Designing a minibinder against an MPN domain-containing protein

The target is an MPN domain-containing protein from Verrucomicrobiota.

Target sequence: MRIFEAKLTYSLVSPGEAIALNTPALVVAYLNSAFEQSPLQEAFYCVYLDRKNHPLGRHLISLGTATSTLTSPREVFRGAILSGSTGVCLSHNHPSGDPAPSTADIRVTRDLKEAARILDIDLVDHVIVGDVNADPLKVGYFSFHQQGLL

Starting binder sequence: SARKVIAEDEDGNLPVKASIDQNDDGSGEVDMVLEADPEVVAEFLADLLKFLTESFPNYKISITSKERKQ

Structure prediction before any mutation:
Amino acid sequence: MRIFEAKLTYSLVSPGEAIALNTPALVVAYLNSAFEQSPLQEAFYCVYLDRKNHPLGRHLISLGTATSTLTSPREVFRGAILSGSTGVCLSHNHPSGDPAPSTADIRVTRDLKEAARILDIDLVDHVIVGDVNADPLKVGYFSFHQQGLL
Amino acid sequence: SARKVIAEDEDGNLPVKASIDQNDDGSGEVDMVLEADPEVVAEFLADLLKFLTESFPNYKISITSKERKQ
């Protein structure tokens, strides 16, 4: 076996939104363009946050399958571990437009919160994105944190 | 900045030790020590660069590497 030394460097080259994602509505706004790319499929994103909740980046974890099937903690938190970010927000859409969580959504979120705790990553929220017109409550999203389920 | 030792093995065949140094502006560097054949190292670094470039579109990301001389 041979030994290699590698150096990865990263620096901000174009300013993104300077707005901290401190509310679920701001998370929805940040991911709007991403969810519009696949509106008929369930897409699951991880948003990497700095210590002040500014978005550093986002990663598509799964597309077109149920959340419970493809949300391995290793893949969900890989970007946070590698970037040194300490906060993560999770988000997925419901193509039906109804943002209410399923039993599977609740179970997966609980499991991911425990995994984040073990990895010393703050799972800040999980936001389910729907459509205001299809949501019976006329909100258009569901925040696990706001609803006390996180 | 926080430092972590990451013993990541993406395919179960690449022992990696890493430390991370992050600045207040969110920029930083990762120093990695990789113990594998050159083609395995090259593939790992190429996959890592692709993953990070796709995940962090507002960042410039670069990786350099060299073999440690004995």

Every structure and binding outcome here is computed rather than measured.

1. What happens when Ala7, in a loop of the binder, is mutated to Trp? Result: predicted binding is stronger. Alanine has no lasting contact with the target, whereas tryptophan rests against target Leu82, and binder Ile20 now meets target Ile81. The large ring probably covers a hydrophobic patch that a methyl group cannot reach. This design becomes the template, the best so far, on which further mutations are made and against which they are judged.

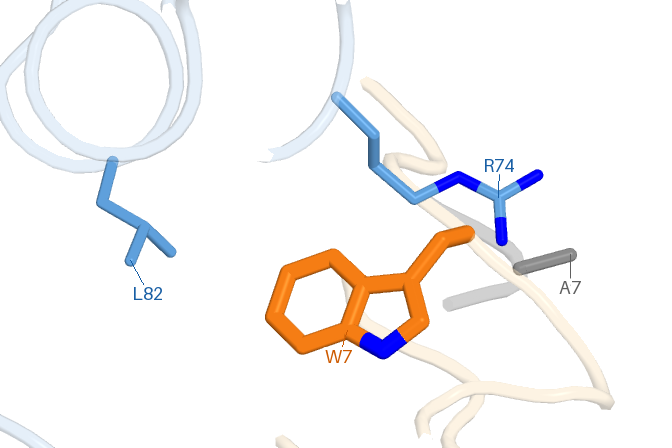
Binder Ala7 to Trp near target Arg74 and Leu82, with the old side chain gray, the new one orange and target residues blue. Here and below, any dashes link polar atoms that lie close in one sampled model; a bond that most other predictions lack is treated as absent in the text.

2. How does the binder fare with Leu14 to Lys, Ile20 to Pro and Gln22 to Ser? Result: it ranks far worse. In the first strand, Pro20 loses isoleucine's contact with target Ile81, while Ser22 loses glutamine's hydrogen bond to the backbone of target Ser83 and its contact with Gly84. Lys14, in a loop, only grazes target Arg51. Proline, lacking a backbone NH, may also distort the strand, though the three effects cannot be separated.

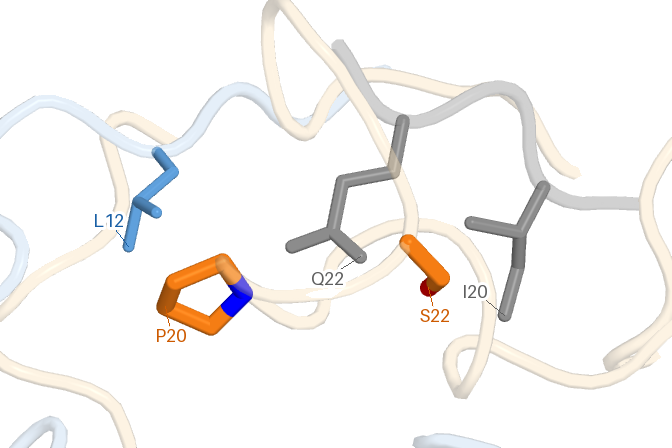
Ile20 to Pro and Gln22 to Ser with target Leu12, the old binder overlaid on the new pose.

3. Does Thr64 to Asp, in the binder's third strand, make a difference? Result: predicted binding is essentially unchanged, and the template keeps threonine. Either residue forms a backbone hydrogen bond with target Lys7. Because the main chain makes this contact, the side chain probably matters little.

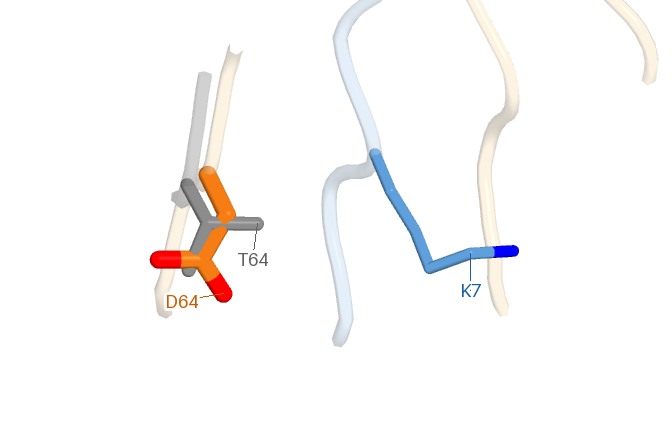
Thr64 to Asp beside target Lys7.

4. What about Asp9 to Glu together with Ser65 to Val? Result: the pair is expected to help, and both enter the template. Binder Asp9 only brushes target Arg74, but the longer glutamate lies against it and forms a salt bridge with target Arg78. In the third strand, Val65 keeps serine's contact with target Ala6 and adds Phe4. Longer reach toward positive charge and a nonpolar, strand-favoring side chain could each contribute.

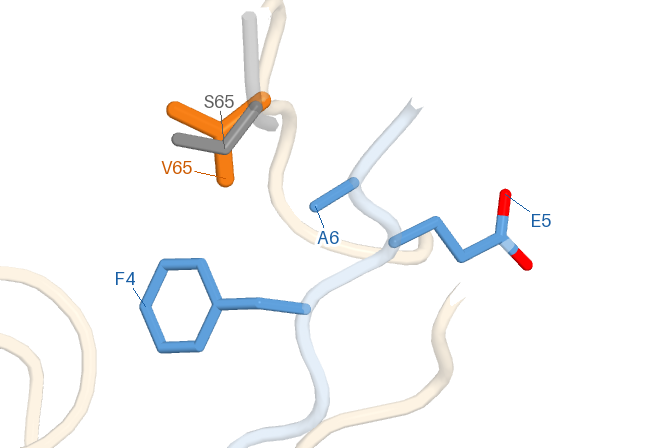
Ser65 to Val beside target Phe4, Glu5 and Ala6.

5. What follows from Trp7 to Leu, Ile20 to Phe and Phe56 to Asn? Result: predicted binding is far weaker. In the template, binder Phe56 nestles among target Tyr48, Leu56, Gly57, Gly79 and Ser83. Asparagine retains only Leu56 and a hydrogen bond to the Gly57 backbone. Leu7 loses tryptophan's contact with target Ile81, while Phe20 meets target Gly84. Removing aromatic rings from both loops probably leaves nonpolar surface uncovered.

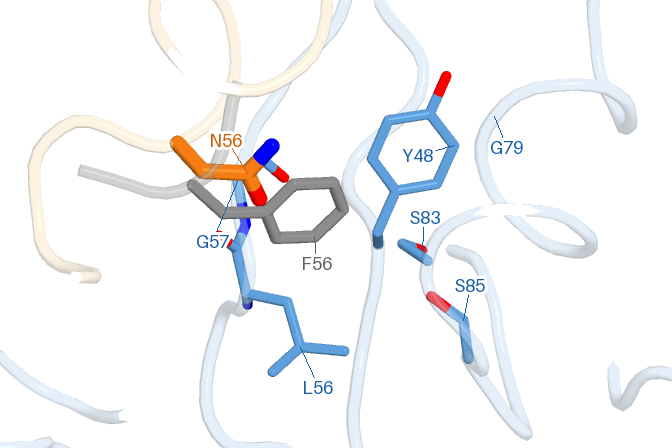
Phe56 to Asn among target Tyr48, Leu56, Gly57, Gly79, Ser83 and Ser85.

6. How do Ile20 to Ala and Lys60 to Glu compare with the template? Result: the design ranks worse. Ala20 gives up isoleucine's faint contact with target Ile81 and Leu82. Glu60, like lysine, pairs with the backbone of target Ser11 and touches Val13. Such small changes in contact do not clearly explain the decline.

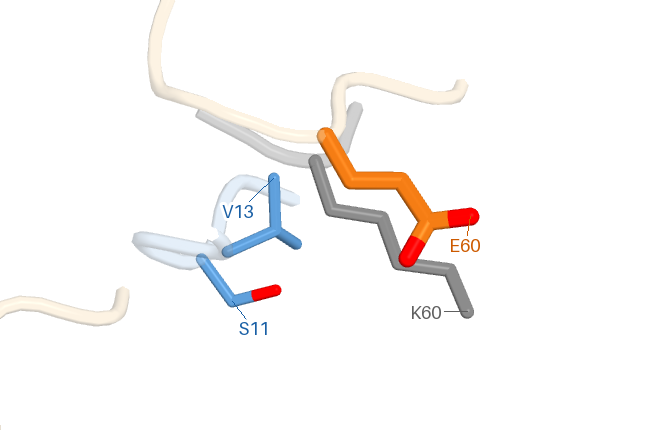
Lys60 to Glu beside target Ser11 and Val13.

7. What if the mutations are Glu29 to Ile, Lys60 to Leu and Gln70 to Arg? Result: together they are expected to hurt. In the binder's second strand, Glu29 forms a salt bridge with target Lys7 and touches Thr9, whereas isoleucine merely leans on Lys7. Leu60 preserves the old contacts, and Arg70 newly reaches target Ile3 and the Met1 backbone. The missing charge pair is a plausible cause, although it is not tested alone.

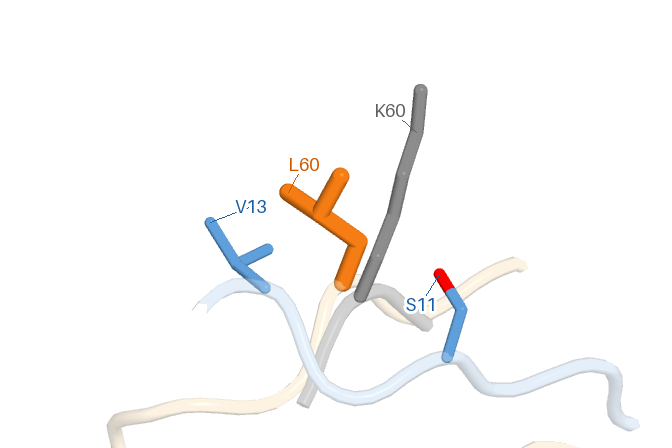
Lys60 to Leu beside target Ser11 and Val13.

8. Where do Pro15 to Ser, Glu35 to Pro and Thr64 to Ser leave the design? Result: predicted binding is weaker. Binder position 15 has no steady contact either way, and Ser64 keeps the backbone bond to target Lys7. At the end of the second strand, Pro35 still touches target Met1 but loses Ile3. That loss may matter, as may the altered backbone flexibility from removing one proline and adding another.

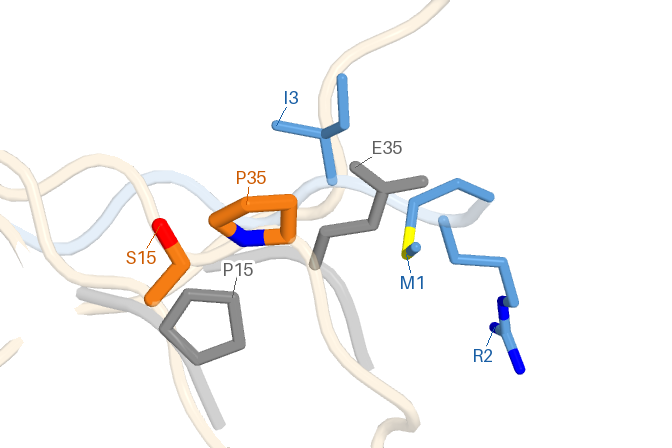
Glu35 to Pro and Pro15 to Ser, with target Met1, Arg2 and Ile3.

9. What is the effect of Trp7 to Ile with Glu9 to Asp? Result: the pair is predicted to destabilize the complex. Ile7 contacts target Leu82 where the template's tryptophan contacts Ile81. Asp9 loses the salt bridge to target Arg78 and scarcely reaches Arg74. Aspartate has glutamate's charge on a shorter side chain, so reach may matter here, though the loss of the tryptophan ring could also be responsible.

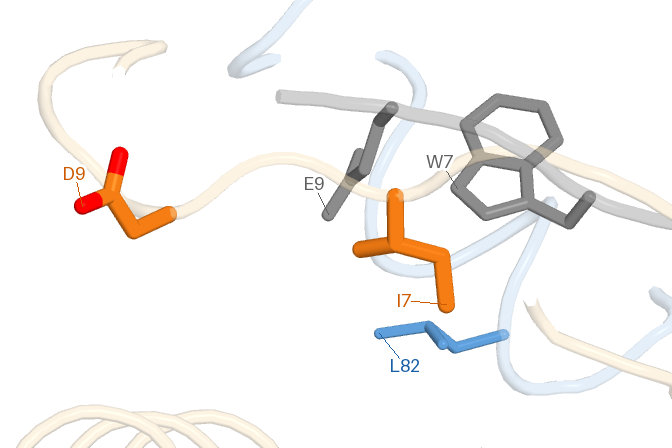
Trp7 to Ile and Glu9 to Asp with target Leu82, the old binder overlaid on the new pose.

10. And Glu9 to Lys on its own? Result: this ranks worse. Lysine still lies against target Arg74, but the salt bridge with target Arg78 disappears. With no other mutation involved, the likely explanation is charge: an acidic side chain suits these arginines, while a basic one faces repulsion.

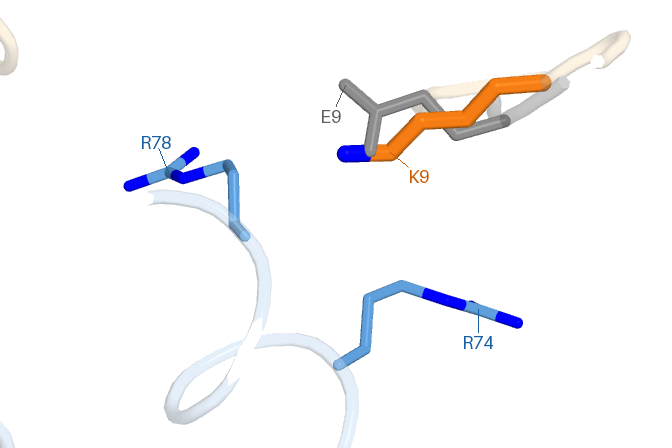
Glu9 to Lys beside target Arg74 and Arg78.

11. What comes of Val30 to Met and Phe51 to Leu? Result: predicted binding is much weaker. Met30, in the second strand, keeps the backbone bond to target Leu8 and the contact with Leu82, but no longer fits against the Leu8 side chain. In the binder's helix, Leu51 stays on target His59 and trades Gly79 for Arg78. A compact branched residue may suit the strand and a flat ring the helix site, but neither mutation is isolated.

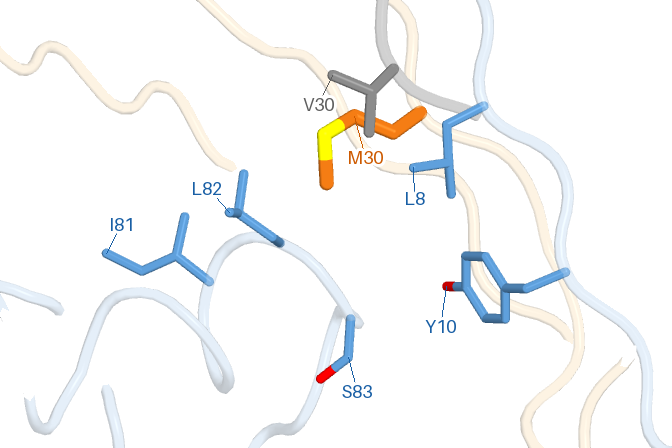
Val30 to Met near target Leu8, Tyr10, Ile81, Leu82 and Ser83.

12. How does a design with Ser55 to Thr, Lys60 to Tyr and Lys66 to Arg do? Result: it ranks better, and all three mutations join the template. In the helix, Ser55 hydrogen-bonds to target His59 and the Arg58 backbone, whereas threonine, with its extra methyl group, sits against target Tyr48 and His59. Arg66 keeps the backbone bond to target Glu5 and adds a salt bridge to it. Tyr60 remains paired with target Ser11 but loses Val13. Elsewhere, binder Trp7 gains target Leu119. Both the new packing and the charge pair could contribute.

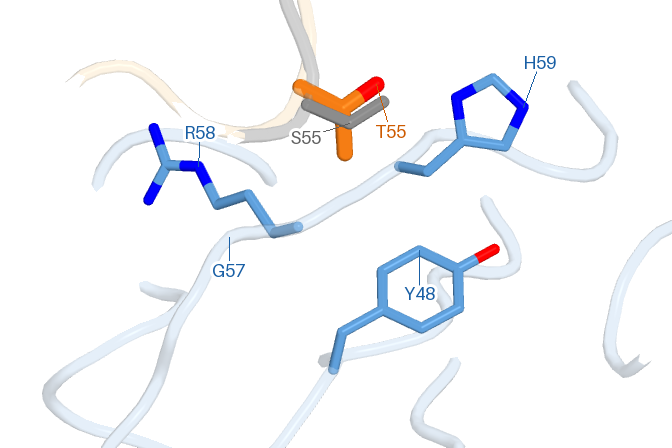
Ser55 to Thr near target Tyr48, Gly57, Arg58 and His59.

13. What happens with Thr55 to Ser alone, leaving Tyr60 and Arg66 in place? Result: the reversal is expected to hurt. The hydrogen bonds to target Arg58 and His59 return, but the close fit against Tyr48 and His59 goes. Binder Gln22 also loses contacts with target Tyr10, Asp50 and Arg51. This comparison isolates a predicted benefit of threonine and suggests that packing is worth more here than serine's hydrogen bonds.

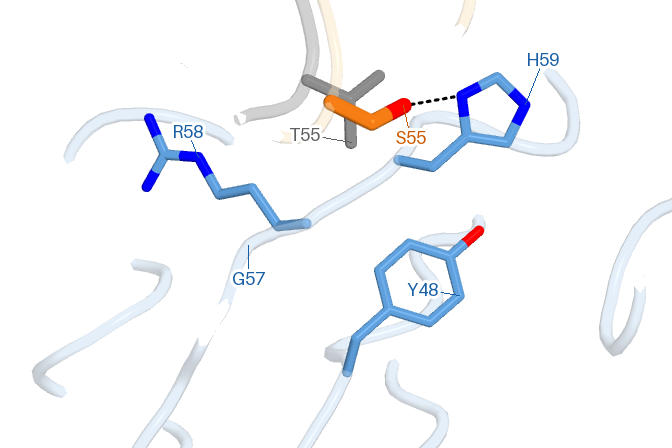
Thr55 to Ser near target Tyr48, Gly57, Arg58 and His59.

14. Which way do Tyr60 to Glu and Val65 to Ser move the prediction? Result: they are predicted to destabilize the complex. Glu60 maintains the backbone bond to target Ser11 and picks up Val13. Ser65 touches target Ala6 but loses valine's contact with Phe4. That hydrophobic contact may be missed, and both new residues generally favor strands less than those they replace.

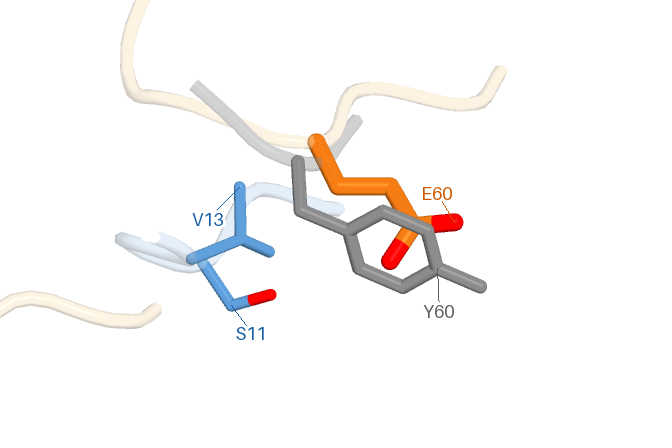
Tyr60 to Glu beside target Ser11 and Val13.

15. What about combining Trp7 to Ile, Phe51 to Gln and Thr64 to Ser? Result: the design ranks far worse. In this template, Trp7 spreads across target Arg74, Phe77, Arg78, Ile81 and Leu119, while isoleucine reaches only Leu82. Gln51 keeps target His59 and hydrogen-bonds to Arg78, but gives up Tyr48 and Gly79. Ser64 preserves the backbone bond to target Lys7. The loss of broad aromatic surfaces is the likeliest explanation.

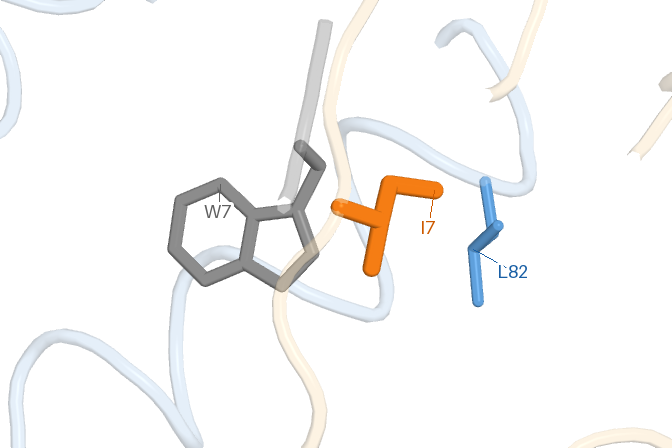
Trp7 to Ile with target Leu82, the old binder overlaid on the new pose.

16. What if Trp7 to Ile is paired with Tyr60 to Lys instead? Result: predicted binding is weaker than the template's. Here Ile7 makes no persistent contact with the target, and nearby binder Glu9 loses its salt bridge to target Arg78. Lys60 keeps the backbone bond to target Ser11 and regains Val13. The contacts point toward position 7, where tryptophan may also steady the surrounding loop, though a cost from Lys60 cannot be excluded.

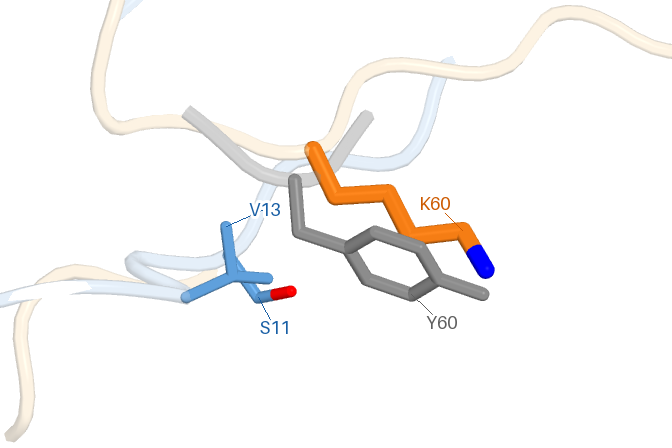
Tyr60 to Lys beside target Ser11 and Val13.

17. How does the binder respond to Ala18 to Ile plus Thr55 to Ser? Result: the combination is expected to hurt considerably. In the first strand, position 18 only exchanges a glancing contact with target Ile81 for one with Leu82. Ser55 again trades packing against target Tyr48 and His59 for hydrogen bonds, and binder Trp7, Ile20 and Gln22 each lose some contact. Since the drop exceeds that for Ser55 alone, the bulkier Ile18 probably adds a cost, perhaps by displacing its neighbors.

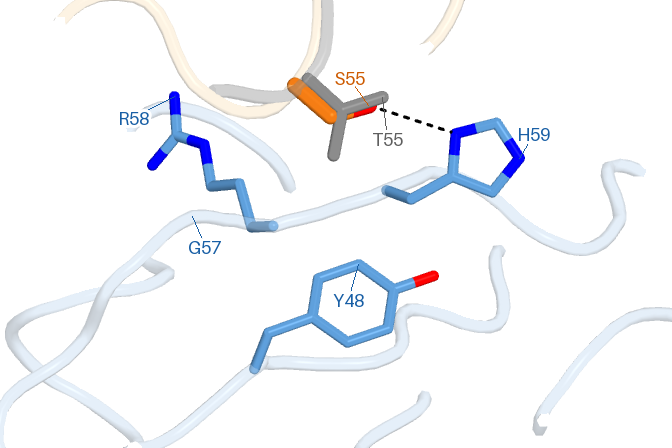
Thr55 to Ser with target Tyr48, Gly57, Arg58 and His59.

18. What do Val16 to Met, Asp25 to Glu and Leu52 to Pro bring? Result: they are predicted to destabilize the complex greatly. Binder Leu52 sits against target Leu8 and Ser83, while proline only skims Tyr10. Met16 loses a marginal contact with target Leu82, and Glu25 gains a salt bridge with target Arg51. Proline probably disrupts the helix that also carries Phe51 and Thr55, which could outweigh the new charge pair.

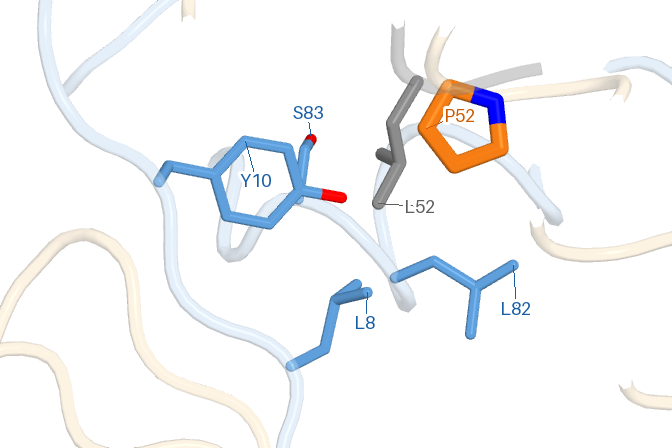
Leu52 to Pro near target Leu8, Tyr10, Leu82 and Ser83.

19. Do Glu29 to Asp and Glu35 to Ala change the ranking? Result: the design ranks worse. Asp29 retains the salt bridge with target Lys7 but loses Thr9, and Ala35 touches target Met1 in place of Ile3. Farther away, binder Glu9 loses its salt bridge to target Arg78. The shorter side chains may cover the target's strand less well, although their separate effects are unknown.

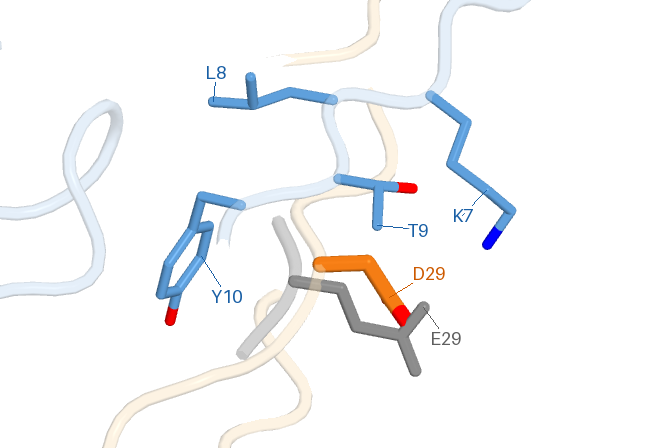
Glu29 to Asp beside target Lys7, Leu8, Thr9 and Tyr10.

The best design overall is design 12, which ranks far better than the start and has a confidently predicted interface. It carries Ala7 to Trp, Asp9 to Glu, Ser55 to Thr, Lys60 to Tyr, Ser65 to Val and Lys66 to Arg.

Final binder sequence: SARKVIWEEEDGNLPVKASIDQNDDGSGEVDMVLEADPEVVAEFLADLLKFLTETFPNYYISITVRERKQ

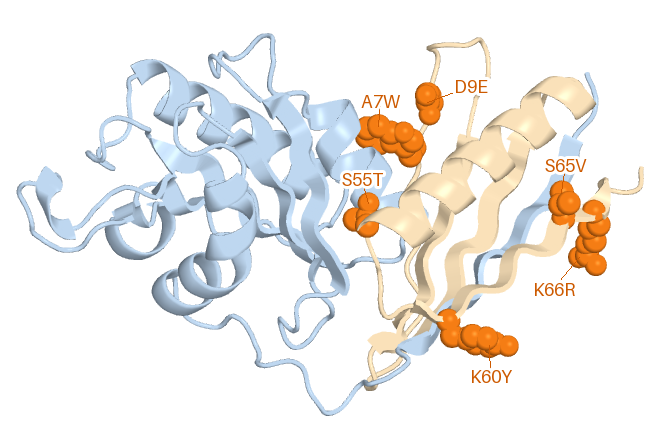
The whole final complex, with the target pale blue, the binder pale orange and side chains that differ from the start as orange spheres.

What, then, does this target want from a binder? The predictions favor a binder whose second and third strands pair, backbone to backbone, with the target's N-terminal stretch from Arg2 to Val13. Along this frame, binder Glu29 and Asp31 meet target Lys7, binder Arg66 and Arg68 meet target Glu5, and binder Val30 and Val65 cover target Leu8 and Phe4, respectively. Binder position 64, which contacts through its backbone, tolerates Thr or Asp.

Beyond the strands, the clearest predicted preferences come from single mutations: a large aromatic Trp7 against the target helix around Ile81, an acidic Glu9 near target Arg78, and Thr55 rather than serine against target Tyr48 and His59. Evidence for the aromatic Phe51 and Phe56, the nonpolar Ile20 and Leu52, and the hydrogen-bonding Gln22 comes only from combined mutations, and Tyr60's own contribution remains unresolved. The predictions disfavor designs that shrink the interface aromatics, put positive charge at position 9, trim the second strand's glutamates, or introduce proline into the binder's strands or helix.